# Designing a minibinder for a bacterial DUF3108 protein

The binder covered a surface of β-strands and adjoining loops on the target, a bacterial DUF3108 domain-containing protein. There, a patch of aliphatic and aromatic side chains lay beside a strand rich in asparagine and glutamine. All structures and binding outcomes here were computed from models of the complex, not measured.

Target sequence: MDAIKFSLALVLLFSNSNFMDILKFENLLGKHVSTAKDFTGCDFNGNNIQGKNFTMNIYTNDELINKYFYGMKYNFITILTDDQEIIQSITIHFYELINREFYDTFNKDYGKPDHIQVVENRRTVSESFGKGFFQHLKKSTFDLREGTFEENPLYIIWKRKHFQIKAFLRQQNMSEITFSISAD

Starting binder, 71 residues: MDDDADYDLEALLKALFTPEEVREIRARSSDPVLQFIFRQIERRGPDGVTVTIGPLSFRITPEEVAPFRKR

Backbone model:
């Protein structure tokens, strides 16, 4: 009898009985981008955006060995570096909003969030000029209050000593989890 | 719950690239990835940025993508 019900890759995924056997992205922060290949399983020769003082490397799910993050399939991962190629942030982009199971499992590893921010009021977006001020083009001012995961928060923030994790639940029913160097 | 993507990708790609380039770009990038890329150009690239997609590399400025932002 052949137990090849599925591909070897699928068996390897299930040999980690916890789908949360995940990359420890906080350990990559502050390191040279070349160390990320040990976590992604690929070299940095994919898609990227390079500006004057930053590089953004883009890895699609198809390019990566690990297809899931805390039980949810992600769309792509981005790694932001400074001009010295030192990793400043890592973002996991999902096809959908993170769900309750993700939230509970994630909190087992990282603890309770410091903030769960829900929109109370939405204010007028700041004026924009179409010339080099994009980060000011869509300045939405939200009145935020503390709330619960069930209240469909806009942000969830875990503040830690050397890093921060921010979940951003976008209006387009997509979510992002960003690990970043703490400025504090 | 705004279903609008940030950009009209069809119009943007047609305006900035040749048909051959568009085919290469679409073969290597999904719509969500392209939307992310063009957002980053406007957010982070007041002097323009170099976008690399597979074998293709383009210098793109915020002024080149801003007209295609959906309302």
């Amino acid at each position: 009898m052949d137990a090849i019900k599925f591909s070897l890759a699928l068996v390897l995924l299930f040999s980690n009985s916890n789908f949360m056997d995940i990359l420890k992205f906080e350990n990559l922060l502050g390191k040279h981008v070349s160390t990320a290949k040990d976590f992604t399983g690929c070299d940095f020769n994919g898609n990227n955006i390079q500006g004057k003082n930053f590089t953004m490397n883009i890895y699609t799910n198809d390019e990566l060995i690990n297809k899931y993050f805390y039980g949810m399939k992600y769309n792509f991962i981005t790694i932001l570096t400074d001009d010295q190629e030192i990793i400043q942030s890592i973002t996991i982009h999902f096809y959908e909003l993170i769900n309750r199971e993700f939230y509970d499992t994630f909190n087992k590893d990282y603890g309770k969030p410091d903030h769960i921010q829900v929109v109370e009021n939405r204010r007028t977006v700041s004026e924009s000029f179409g010339k080099g001020f994009f980060q000011h083009l869509k300045k939405s001012t939200f009145d935020l209050r503390e709330g619960t995961f069930e209240e469909n928060p806009l942000y969830i923030i875990w503040k830690r000593k050397h890093f921060q994790i921010k979940a951003f639940l976008r209006q387009q029913n997509m979510s992002e989890i960003t690990f970043s160097i703490s400025a504090d | 719950m705004d279903d609008d993507a940030d950009y009209d990708l069809e119009a943007l790609l047609k305006a900035l690239f040749t048909p051959e380039e568009v085919r290469e770009i679409r073969a290597r990038s999904s719509d969500p990835v392209l939307q992310f890329i063009f957002r980053q150009i406007e957010r982070r690239g007041p002097d323009g940025v170099t976008v690399t997609i597979g074998p293709l590399s383009f210098r793109i400025t915020p002024e080149e993508v801003a007209p295609f932002r959906k309302r």

Target residues are always labelled as such; all others belong to the binder. Initially, helix 3 laid Val33, Phe36, Ile37, Gln40 and Arg44 across the hydrophobic patch, while strand 1 formed backbone hydrogen bonds with target Asn48 and Gln50.

## Trial 1

Glutamine in place of Met1, asparagine in place of Glu42 and glutamate in place of Thr50 were expected to reduce affinity greatly. Position 50 kept its backbone bond to target Gln50, and the other two positions had no steady contacts. However, the binder shifted and Arg44 left target Leu80. No single change could be blamed.

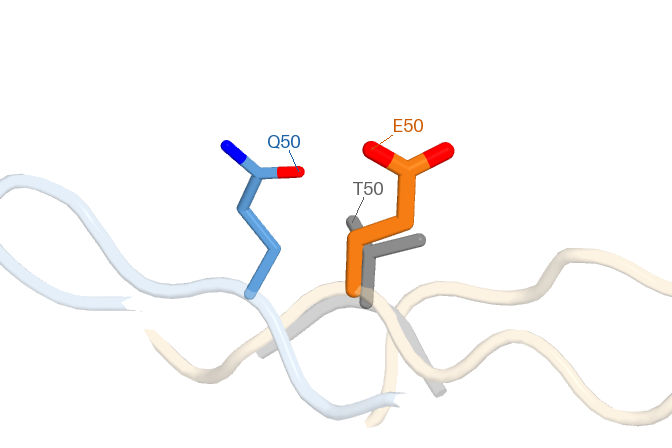
Glutamate (orange) in place of Thr50 (gray), beside target Gln50 (blue). Throughout, dashed lines are the polar contacts of just the one model drawn; a bond that most other predictions lack is treated as absent in the text.

## Trial 2

With threonine in place of Arg43 and proline in place of Arg44, predicted affinity decreased sharply. Arg44 had rested against target Phe54, Met56 and Leu80, of which proline reached only the phenylalanine. Lost reach and proline's tendency to disrupt helices were both plausible causes.

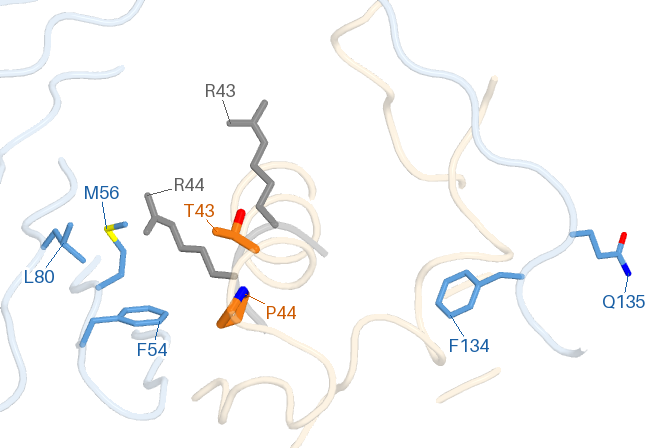
Proline in place of Arg44 and threonine in place of Arg43, near target Phe54, Met56 and Leu80.

## Trial 3

Isoleucine in place of Met1, valine in place of Ile37 and aspartate in place of Val51 were computed to be highly unfavorable. The binder could not be placed reliably, so its new contacts were unknown. Shortening Ile37, which had touched target Ile49 and Ile58, or putting a charge into strand 1 may have hurt.

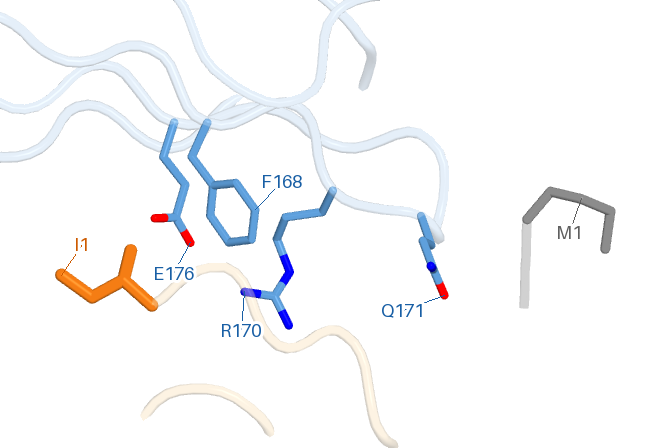
Isoleucine in place of Met1, overlaid on the earlier pose near target Phe168, Arg170 and Gln171.

## Trial 4

Asparagine in place of Arg43, serine in place of Pro46 and histidine in place of Val49 left predicted affinity about the same. Histidine retained valine's contacts with target Ile49 and Phe54, though not with target Gln50, suggesting that a ring could serve here. Asp4 also gained a backbone hydrogen bond to target Gln172. The changes were not kept.

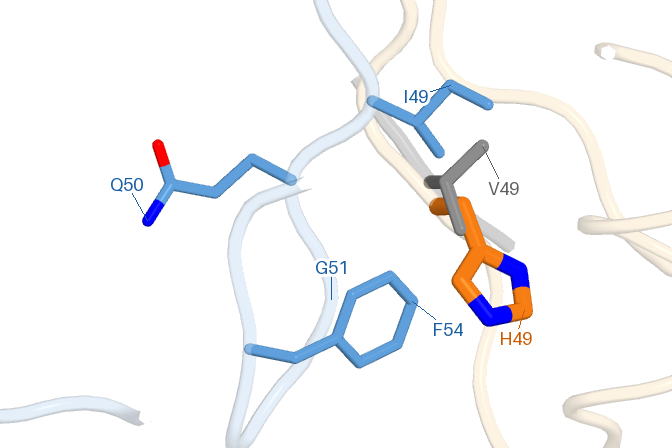
Histidine in place of Val49, beside target Ile49, Gln50 and Phe54.

## Trial 5

A design with aspartate in place of Ser30 and glutamine in place of Glu42 was roughly equivalent by the score. The loop serine had grazed target Asn75, whereas aspartate hydrogen-bonded to target Tyr95. That bond may only have repaid the cost of displacing water. The starting design remained the best design so far.

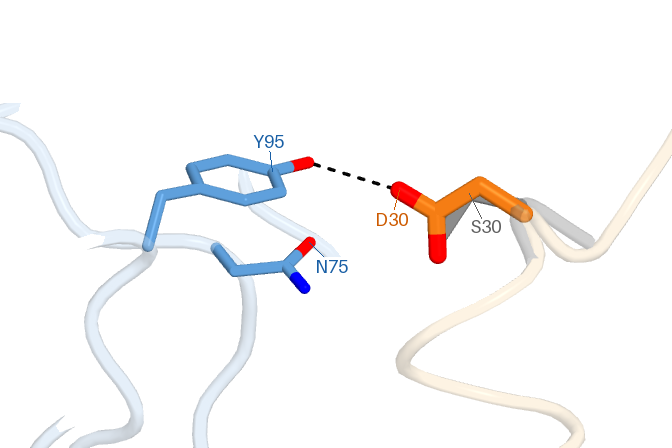
Aspartate in place of Ser30, with target Asn75 and Tyr95.

## Trial 6

With glutamate in place of Asp2 and lysine in place of Ile37, the binder was predicted to bind far more weakly. Lysine still lay against target Ile49 and Ile58 and added a hydrogen bond to target Asn47, but the binder moved, and Ile53 and Gly54 lost their hold on that asparagine. A charged group probably suited this hydrophobic site poorly.

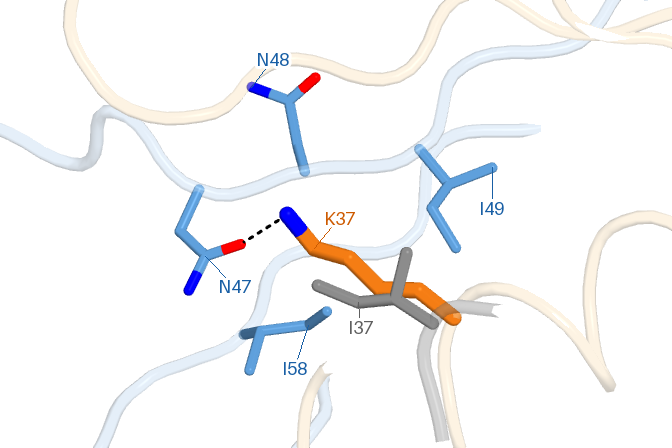
Lysine in place of Ile37, among target Asn47, Ile49 and Ile58.

## Trial 7

Threonine in place of Pro46 and glutamate in place of Val51 caused a large decrease in predicted affinity, and no dependable arrangement of the complex emerged. Val51 had only brushed target Asn48. As in trial 3, an acidic residue here may have unsettled the binder's own strand.

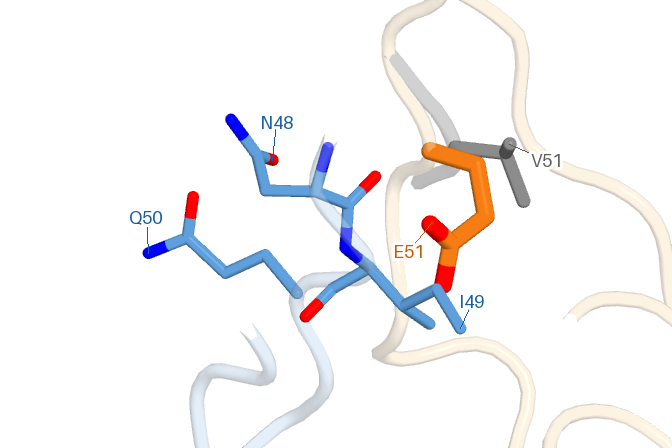
Glutamate in place of Val51, overlaid on the earlier pose beside target Asn48, Ile49 and Gln50.

## Trial 8

Tyrosine in place of Arg39, glycine in place of Arg43 and serine in place of Gly54 made the design far inferior by the score. Tyrosine removed a positive charge near target Arg170, and serine preserved the backbone bond to target Asn47. The binder shifted, giving Asp2 a salt bridge with target Arg122 but separating Arg44 from target Leu80. The flexible glycine may have loosened helix 3.

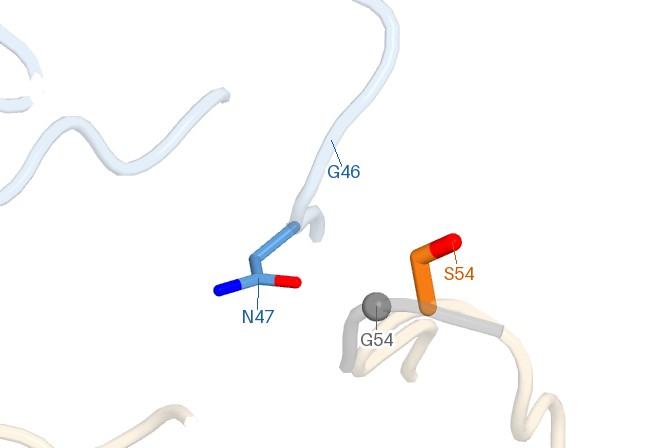
Serine in place of Gly54, beside target Gly46 and Asn47.

## Trial 9

Serine in place of Arg43 and valine in place of Arg44 were expected to reduce affinity substantially. The model was too uncertain to assign contacts. As in trial 2, both arginines were gone, and Arg44 seemed the likelier loss because only it had steadily touched the target.

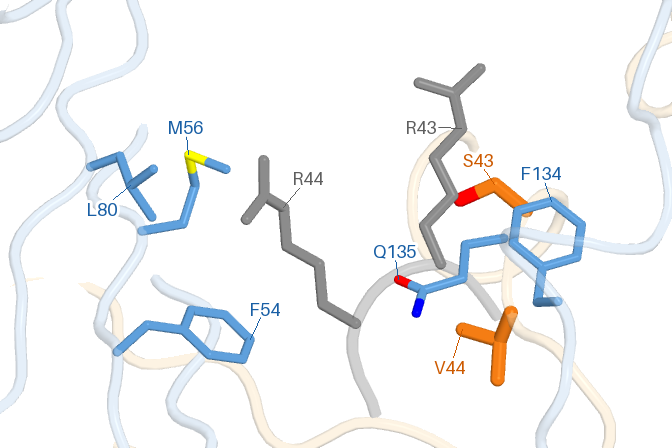
Valine in place of Arg44 and serine in place of Arg43, overlaid on the earlier pose near target Phe54, Met56 and Leu80.

## Trial 10

With glutamate in place of Asp6 and asparagine in place of Thr52, predicted affinity increased. Asparagine kept the backbone pairing with target Asn48 and added both packing and another hydrogen bond to it. Amides can donate and accept hydrogen bonds, which probably made these residues good partners.

Position 6 still only skimmed target Gln172, but a shift brought Asp2 against target Tyr155 and Phe168 and into a salt bridge with target Lys166, which may also have helped. Both changes were carried forward.

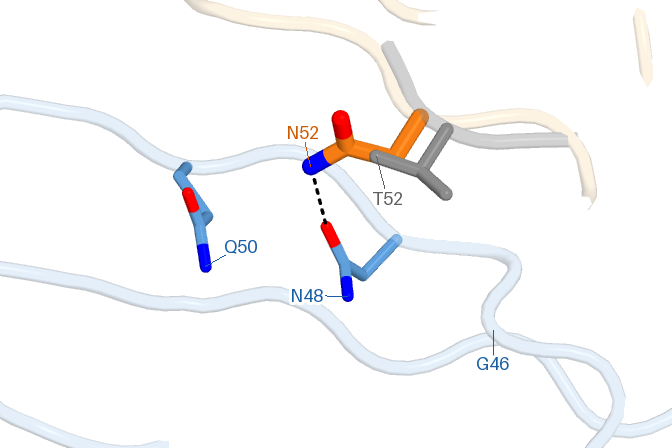
Asparagine in place of Thr52, with target Gly46, Asn48 and Gln50.

## Trial 11

Histidine in place of Glu6, methionine in place of Val33, valine in place of Thr50 and glutamine in place of Arg69 were computed to be strongly unfavorable. Methionine extended position 33's contacts from target Phe76 to target Ile58 and Thr60, and position 50 kept its backbone bond. The binder moved and made new contacts elsewhere, but Asp2 lost those gained in trial 10, perhaps a costly exchange.

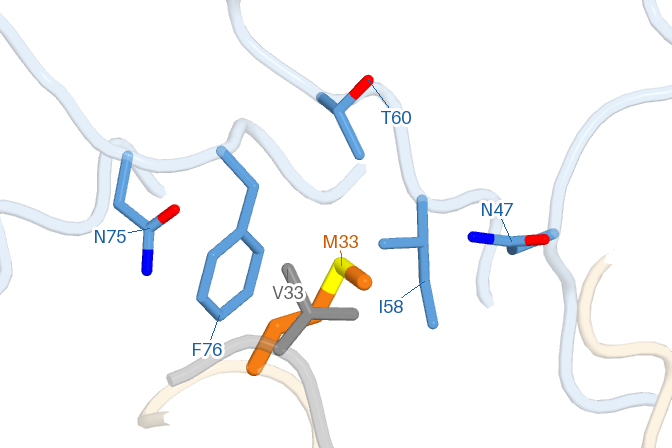
Methionine in place of Val33, near target Ile58, Thr60 and Phe76.

## Trial 12

With aspartate in place of Pro32, alanine in place of Pro62 and glutamine in place of Glu64, the binder was predicted to bind more tightly. Pro32 had made only glancing contact with target Asn75 and Phe76, whereas aspartate hydrogen-bonded to the asparagine, a plausible source of the gain. Val33 gained contact with target Ile58, although Asp2 lost its salt bridge. Positions 62 and 64 had no steady target contacts but could have affected helix 4. This became the best design so far.

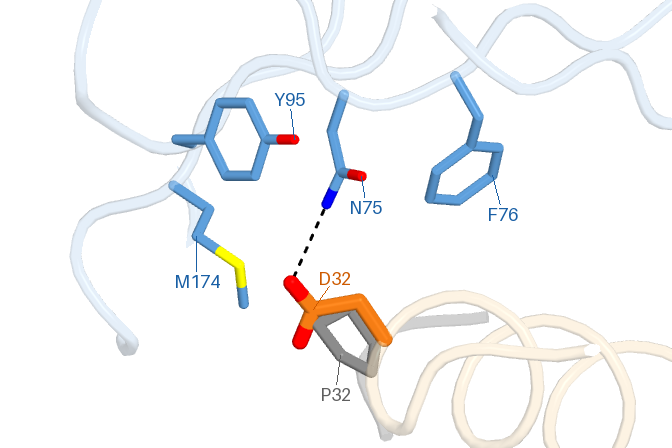
Aspartate in place of Pro32, beside target Asn75 and Phe76.

## Trial 13

Lysine in place of Arg28, glutamate in place of Asp32, aspartate in place of Glu42 and alanine in place of Val51 decreased predicted affinity steeply. Position 28 kept its backbone bond to target Asn47, but the longer glutamate lost the bond to target Asn75, and Asp3 lost a backbone bond to target Arg170. Alanine, a poorer strand former than valine, may also have contributed.

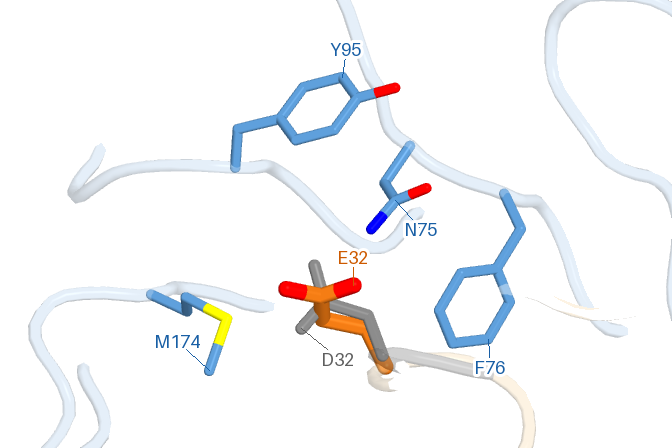
Glutamate in place of Asp32, with target Asn75, Phe76 and Met174.

## Trial 14

Alanine in place of Ser29, valine in place of Ile41, serine in place of Gly54 and alanine in place of Glu63 were expected to enhance affinity, and all were kept. Ser54 retained the backbone bond to target Asn47 and nestled against target Gly46, where the absence of a side chain presumably left room. However, position 29 lost its hydrogen bond to target Asn47 and Val33 left target Ile58, so the contacts did not fully explain the gain. Ser54 had also appeared in trial 8, leaving its own contribution uncertain.

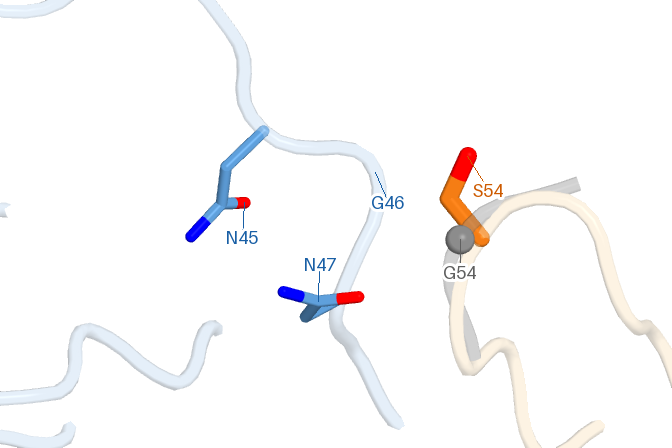
Serine in place of Gly54, beside target Asn45, Gly46 and Asn47.

## Trial 15

A design with glutamate in place of Met1, valine in place of Asp32 and valine in place of Arg44 was inferior by the score. Val32 traded the hydrogen bond to target Asn75 for contact with target Met174. Val44 still touched target Phe54 but exchanged target Leu80 for target Phe134, while Val49 lost target Phe54. New backbone bonds from Arg43 to target Gln135 and His136 apparently did not compensate.

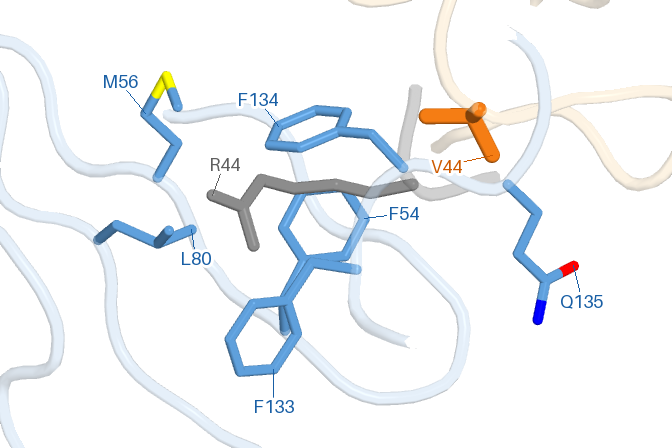
Valine in place of Arg44, near target Phe54, Leu80 and Phe134.

## What the target wants from a binder

The best design overall came from trial 14 and included the changes from trials 10 and 12. It was predicted to bind far more tightly than the starting design, with a confidently modelled interface.

Final binder: MDDDAEYDLEALLKALFTPEEVREIRARASDDVLQFIFRQVERRGPDGVTVNISPLSFRITAAQVAPFRKR

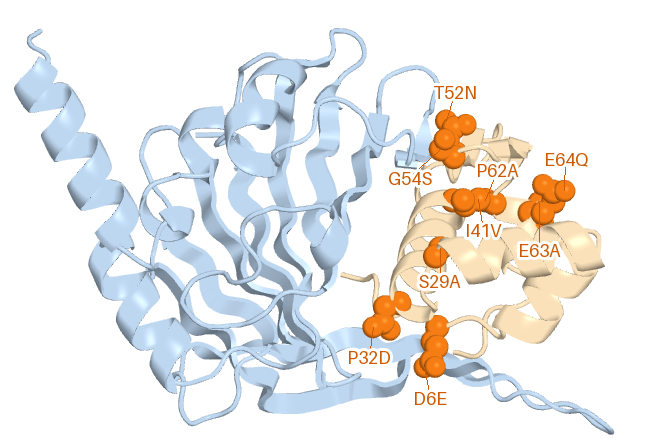
The final complex, with the target pale blue, the binder pale orange and side chains that differ from the start as orange spheres.

The predictions favored a hydrophobic helix face beside a paired strand. Phe36, never varied, covered target Met56, Ile58, Phe76, Thr78 and His93, flanked by the aliphatic Val33 and Ile37. A long side chain at position 44 reached target Phe54 and Leu80, while position 49 accommodated valine or histidine.

Around this core, the favored designs used short polar side chains: Asn52 for target Asn48, Asp32 for target Asn75 and, less certainly, Ser54 for target Gly46. Asp4 formed a salt bridge with target Arg170, and backbone bonds from positions 50, 52 and 54 held the target strand.

The predictions disfavored designs with lysine or valine at position 37, proline or valine at 44, glutamate or valine at 32 or 50, and an acidic residue or alanine at 51. Because every trial combined changes, these preferences for individual positions remained inferences.